User: The target is Non-structural maintenance of chromosomes element 1 homolog, from Psyllidae.

Target sequence: MDWTNNHRFFMQYIISHRLIDKTKLEKVHEKIFGENQDLQRTLDSIDTKIPKLGLRFVQKNCESDGSVYYILIPLWYQDSVVSLNAYSEPQLNMFKSIVHKIIEEGEISVAECLHLGGEKLSLKEANDTLVGFIEANYFLRIDDHIRLSILGIHELEPYFKKYFSELLKQCNLCKSGVFYGTSCECGQYYHGYCLQRYRTAGGSDTCPSCS

Starting minibinder: MSIDELIEKAIDRLDVFLKTFEQIIKQAKKNGLSPEEIQKLLQKLFEKYREQNIRMKYKKRYDEYLDDDDDDDDRRR

The predicted pose of the binder on its target:
Amino acid sequence: MDWTNNHRFFMQYIISHRLIDKTKLEKVHEKIFGENQDLQRTLDSIDTKIPKLGLRFVQKNCESDGSVYYILIPLWYQDSVVSLNAYSEPQLNMFKSIVHKIIEEGEISVAECLHLGGEKLSLKEANDTLVGFIEANYFLRIDDHIRLSILGIHELEPYFKKYFSELLKQCNLCKSGVFYGTSCECGQYYHGYCLQRYRTAGGSDTCPSCS
Amino acid sequence: MSIDELIEKAIDRLDVFLKTFEQIIKQAKKNGLSPEEIQKLLQKLFEKYREQNIRMKYKKRYDEYLDDDDDDDDRRR
Repeated sequence: MDWTNNHRFFMQYIISHRLIDKTKLEKVHEKIFGENQDLQRTLDSIDTKIPKLGLRFVQKNCESDGSVYYILIPLWYQDSVVSLNAYSEPQLNMFKSIVHKIIEEGEISVAECLHLGGEKLSLKEANDTLVGFIEANYFLRIDDHIRLSILGIHELEPYFKKYFSELLKQCNLCKSGVFYGTSCECGQYYHGYCLQRYRTAGGSDTCPSCS
Repeated sequence: MSIDELIEKAIDRLDVFLKTFEQIIKQAKKNGLSPEEIQKLLQKLFEKYREQNIRMKYKKRYDEYLDDDDDDDDRRR
């Protein structure tokens, strides 16, 4: 019922990383608690305490390969950029502009990101700012393009729903947002991992809505 | 720093964090802040706590302790 010192150490690890793949979390839990302890029981205990701190620790799939991650994200009341208060106003405006382009187009080139720093950030300052966003796990860089990371997708979800609701795409199978999935000519969107589960459970290779 | 000292410091830091949050929630309610205002304040404090952990390299230190058992075969080769 009350947290042990093992819970406290485990929680400090979670706070420090925020984004942890499932295999890694299982290994860390085993090292802290021992082989005879159930991870889910520990996660349930954490879930009873951290919402009052304004936090939740949730399991999500990576859209690119379906791998399972656990993420520590804040509970939001419609102002999803509060966690970015450490940034200057020009940096925050650059962040919002990048997010807007990604929602519209899926990704954005590094060169265009730097131009979104505007007149108030030099190119060097804009580059340092972008590197900082990537190091904070809001974005991923793939070659010369920037995408949302799994942490960025889920931490900023209330912001997306508040300001970009008409542009958001929803997976027809799980009903969660999809940024990097597959579309059908019928207009439906799917996470790749949701389609794979559907097919493994006996579904056809065709679009579930069209079948 | 020894592994026992790292673990002890991690526990102490979390206890201070939890106590500070309880005190702030109590004071905020006394001052009449709404649940939304309290939530926003807690998010700011959480981010400052995380920034401090990163600045003091606690993430790296935890990784060195918690990852080494899984990687020992490679390091011993």

All structures and outcomes here are computed predictions, not measurements.

Does L18N+F46A+R50E+D70S gain or lose affinity relative to the start?

Advisor: It loses a great deal of predicted affinity. Originally, binder Leu18 rests on target Leu53, and binder Phe46 on target Ile15, Leu55 and Leu72. Removing these hydrophobic groups may hurt, but the variant cannot be placed reliably, and no mutation is isolated.

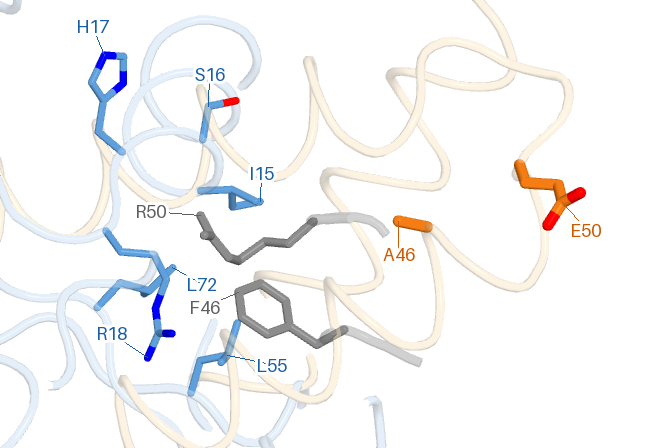
R50E and F46A overlaid on the earlier pose near target Ile15, Arg18 and Leu55, with old side chains gray, new ones orange and target residues blue. Throughout, dashed lines are the polar contacts of just the one model drawn; the text goes by what most predictions agree on, which may be fewer bonds.

User: Does Q39N+R50F+D63E+D70S improve recognition of the target?

Advisor: No, predicted recognition worsens sharply. In the start, binder Gln39 hydrogen-bonds to the backbone of target Gly54 and Leu75, and binder Asp63 to target His17. Changing side-chain lengths could spoil those bonds, though there is no dependable pose to check.

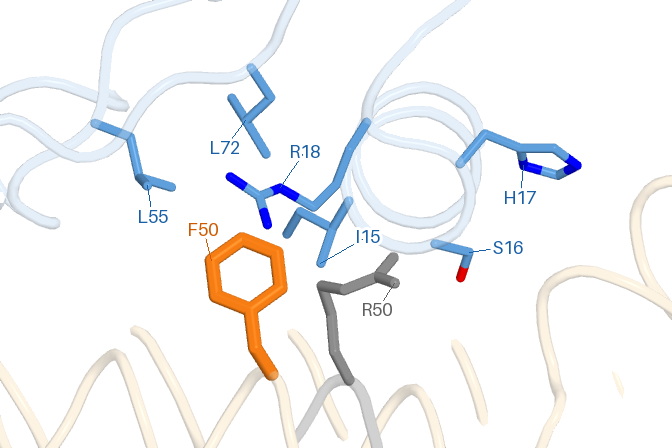
R50F near target Ile15, Arg18 and Leu72.

User: Is R13K+F46Y+R50V+N53Y an upgrade over the running best?

Advisor: No, it's a large predicted downgrade, so the start stays. Tyrosine adds a hydroxyl where binder Phe46 meets hydrophobic target residues, a possible cost, but the variant's placement is too uncertain to assign blame.

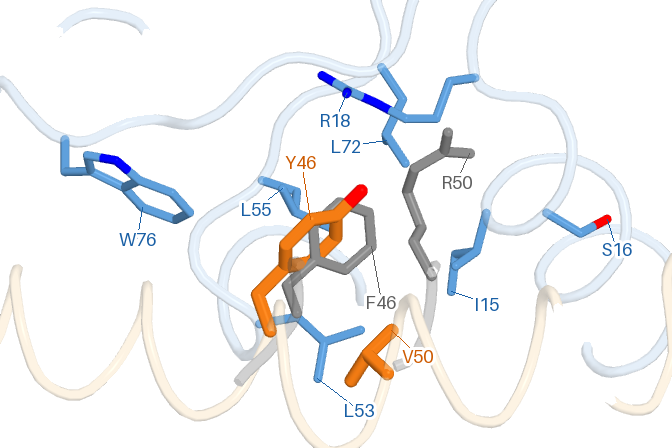
F46Y and R50V near target Ile15, Arg18 and Leu55.

User: Is F17M deleterious to binding?

Advisor: No, it is predicted to be highly advantageous and becomes the running best. In the binder's first helix, Phe17 only grazes target Ile15 and Leu53, whereas Met17 settles against Ile15, perhaps through its flexibility. Binder Ala10 and Leu14 gain contacts with target Gln12, though binder Tyr62 loses its hydrogen bond there.

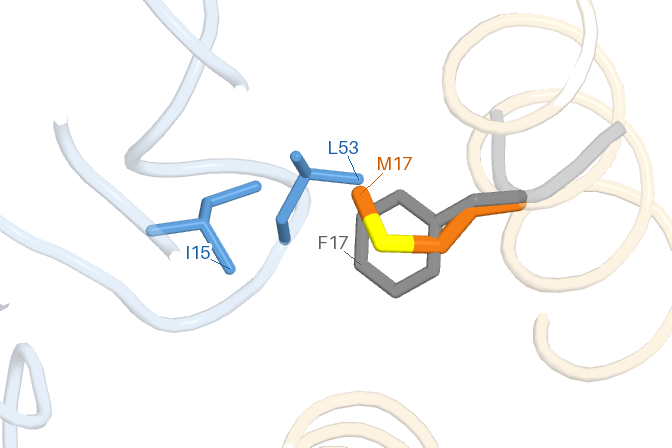
F17M beside target Ile15 and Leu53.

User: What's the effect of L18E+F21Y+E47D+K59R?

Advisor: Negative, the prediction says. Binder Leu18 lies against target Trp3 and Leu53, while Glu18 hardly reaches the target, suggesting that charge suits this patch poorly. Shortening binder Glu47 also loses target Ser83, so the cause may be shared.

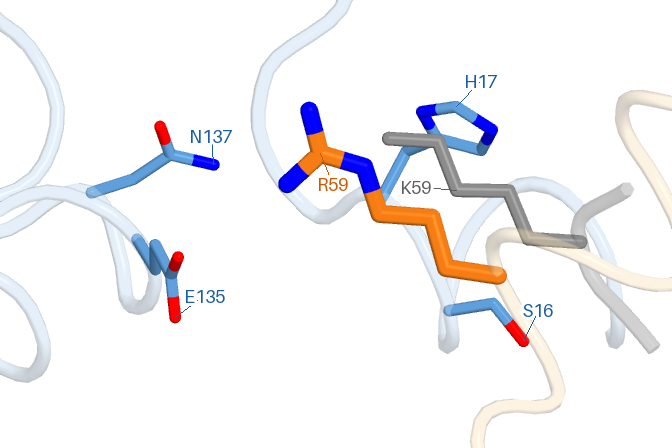
K59R near target Ser16, His17 and Glu135.

User: Quick check on K59R alone: gain, loss, or wash?

Advisor: A predicted loss. In the binder's third helix, arginine keeps lysine's contacts with target Ser16 and His17 and adds a hydrogen bond to His17. The contacts don't explain the decline.

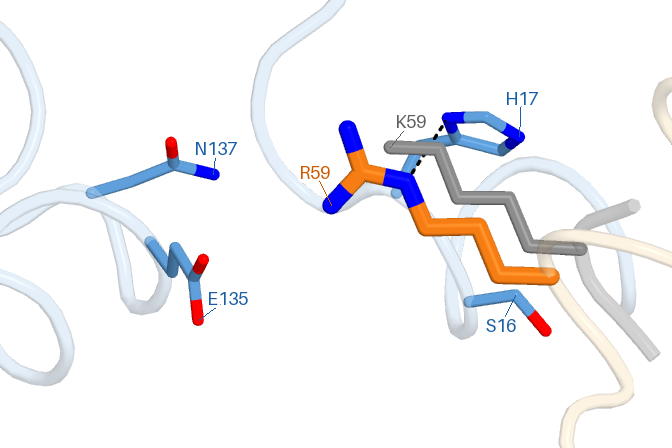
K59R beside target Ser16, His17 and Asn137.

User: Does R50F gain or lose affinity?

Advisor: It loses heavily in the prediction. In the binder's second helix, Arg50 sits near the like-charged target Arg18 but hydrogen-bonds to the backbone of target Ile15. Phenylalanine removes both repulsion and bond, and binder Ala10 and Leu14 lose contacts with target Gln12. Those losses may outweigh the relief here.

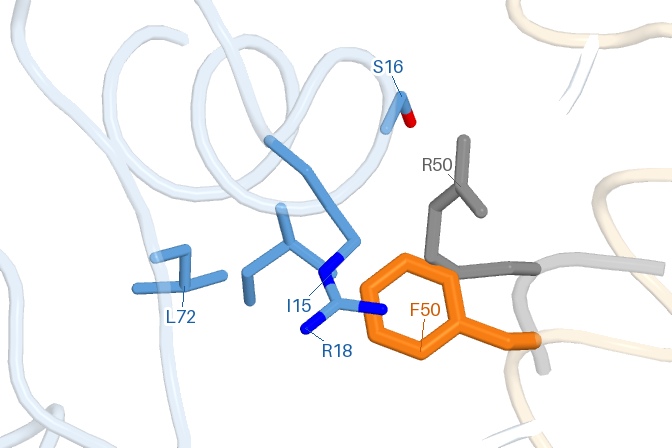
R50F beside target Ile15 and Arg18.

User: Does F46L+R50F+K59R+D68P confer improved recognition?

Advisor: Yes, predicted recognition improves, and all four join Met17 in the running best. Binder Leu46 keeps target Leu55, while binder Phe50 covers target Ile15 and Leu72, formerly contacted by Phe46. Binder Arg59 bonds to the backbone of target Glu135, and Pro68 gives up a salt bridge to target Lys31.

R50F and K59R each hurt alone, so context matters. The smaller leucine may make room for the new ring, but no trial isolates that.

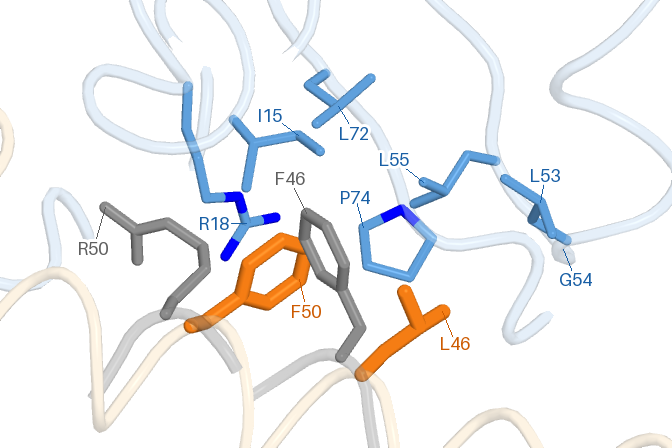
R50F and F46L near target Ile15, Leu55 and Leu72.

User: Is Q43D an upgrade?

Advisor: No, it's a steep predicted downgrade, with no trustworthy pose. Binder Gln43 only brushes target Trp76, too little contact to explain the drop.

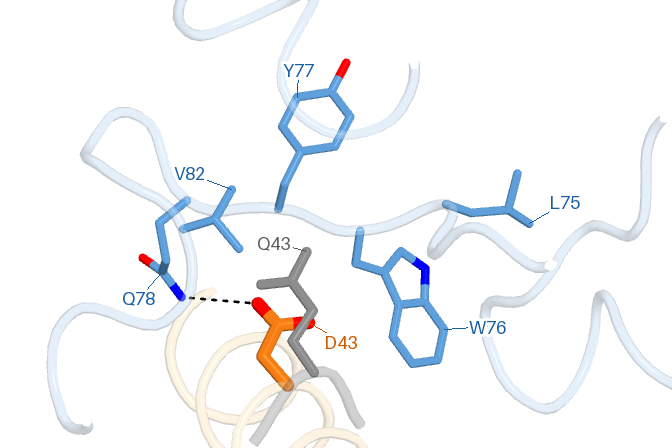
Q43D near target Trp76 and Tyr77.

User: Is E51I deleterious?

Advisor: Yes, strongly so in the prediction. Binder Glu51 skims target Ala86, and isoleucine finds no lasting partner. The binder shifts, rearranging its first helix's contacts with target Phe9 and Gln12, so the harm may be indirect.

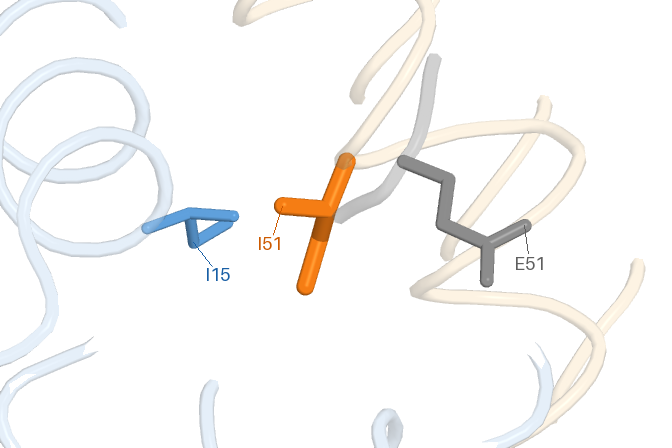
E51I with target Ile15, the old binder overlaid on the new pose.

User: What's the effect of F21I?

Advisor: Negative, by a wide predicted margin. Either side chain touches target Leu53, but binder Arg13 loses contact with target Gln12, and binder Asp63 its hydrogen bond to target Tyr13. The ring may help seat the binder in a way isoleucine cannot.

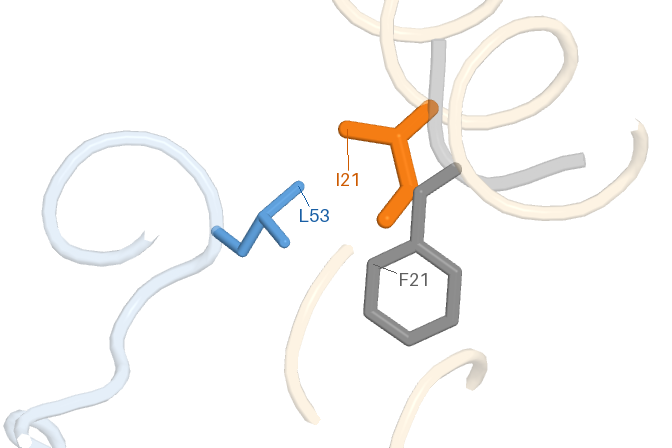
F21I beside target Leu53.

User: Q39Y+Y62L+R75L+R77D: gain, loss, or wash?

Advisor: A large predicted loss. Binder Tyr62 nestles among target Phe9, Gln12, Tyr13 and Ser16, hydrogen-bonding to Gln12. Leucine keeps only Phe9, and the pose moves. Binder Tyr39 gains target Pro74 and Tyr77, apparently without compensating. Losing Tyr62 is a plausible cause, though untested alone.

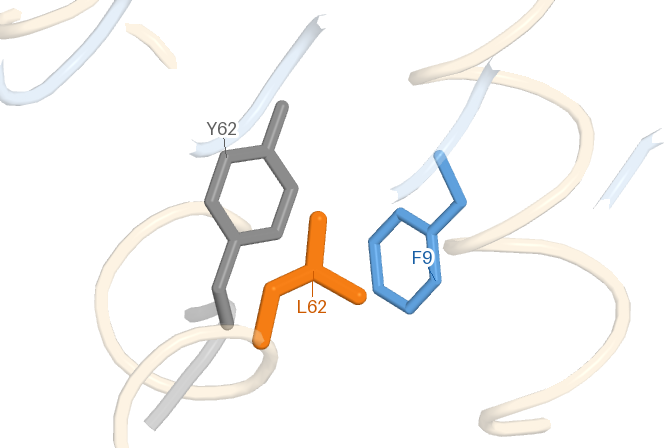
Y62L beside target Phe9, the old binder overlaid on the new pose.

User: Does R13W gain or lose affinity against the running best?

Advisor: Predicted affinity falls sharply. Binder Arg13 leans on target Gln12. A bulky indole may not fit there, but no reliable pose emerges to confirm it.

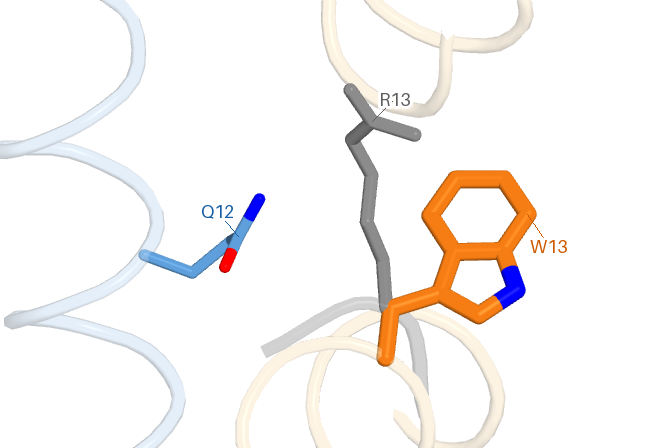
R13W near target Gln12.

User: Does M17F improve recognition?

Advisor: Yes, modelled recognition improves, and this reversion becomes the running best. Binder Phe17 gives up methionine's contact with target Ile15 and merely grazes target Leu53. Elsewhere, binder Glu47 bonds to the backbone of target Asn85, and binder Arg59 gains target Ser16. Methionine's earlier advantage seems to depend on the residues since replaced.

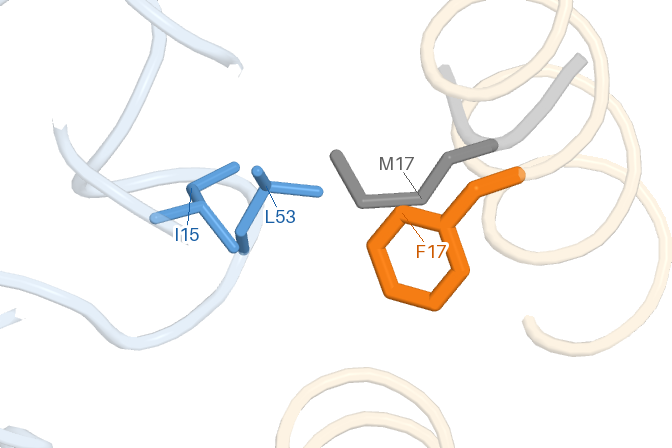
M17F beside target Ile15 and Leu53.

User: Is E36Q an upgrade for binding?

Advisor: No, it's a major predicted downgrade, and the pose becomes uncertain. Binder Glu36 lies near target Asp79, so removing its charge ought to ease repulsion. The contacts leave this result unexplained.

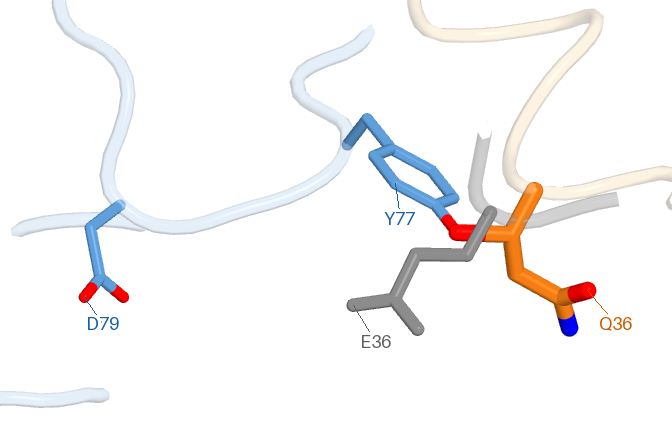
E36Q near target Tyr77 and Asp79.

User: Is F21V+D67Q+D70E+R76V deleterious?

Advisor: Yes, it is predicted to be deleterious. Binder Val21 still meets target Leu53 with a smaller side chain, while binder Glu70 lacks Asp70's salt bridge to target Lys24. Binder Asn53 also loses its hydrogen bond to target Gln12. Any of these could contribute.

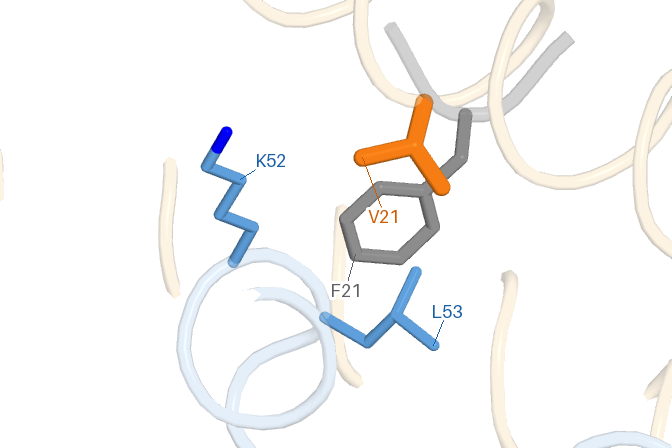
F21V beside target Lys52 and Leu53.

User: Which design is best overall, and what does this target want?

Advisor: The best carries F46L+R50F+K59R+D68P, with Phe17 restored. It is predicted to bind far better than the start, with a confidently modelled interface.

Final sequence: MSIDELIEKAIDRLDVFLKTFEQIIKQAKKNGLSPEEIQKLLQKLLEKYFEQNIRMKYRKRYDEYLDPDDDDDDRRR

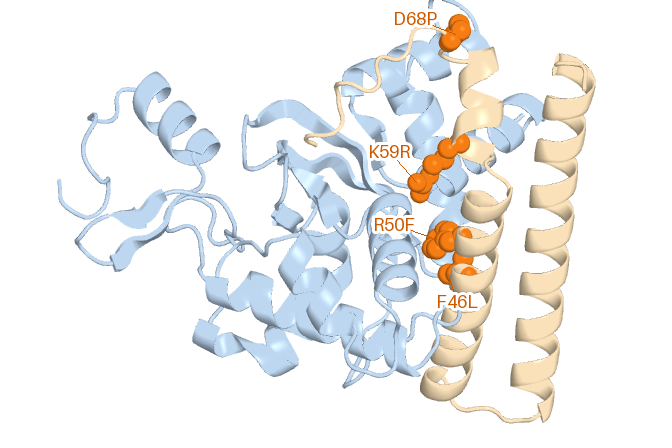
The final complex, with the target pale blue, the binder pale orange and side chains differing from the start as orange spheres.

The predictions favor a hydrophobic face on the binder's first helix: Ile7, Ala10 and Ile11 against target Phe9, Leu14 against target Met11, and Leu18 and Phe21 against target Leu53. On the second helix, they favor Leu46 together with aromatic Phe50, covering target Ile15, Leu55 and Leu72. On the third, Tyr62 and Leu66 supply large side chains against target Phe9 and Tyr13.

Polar groups complete the modelled interface. Binder Tyr49, Asn53 and Tyr62 hydrogen-bond to target Gln12, and binder Arg59 to the target backbone. Acidic binder Asp15 pairs with target Arg8, and binder Asp63 and Asp70 with target Lys24.

The predictions disfavor small branched residues at binder position 21, tryptophan at 13, aspartate at 43, and R50F or K59R alone. They also favor keeping binder Glu36 and Glu51, although their contacts give little warning of the cost of replacing them.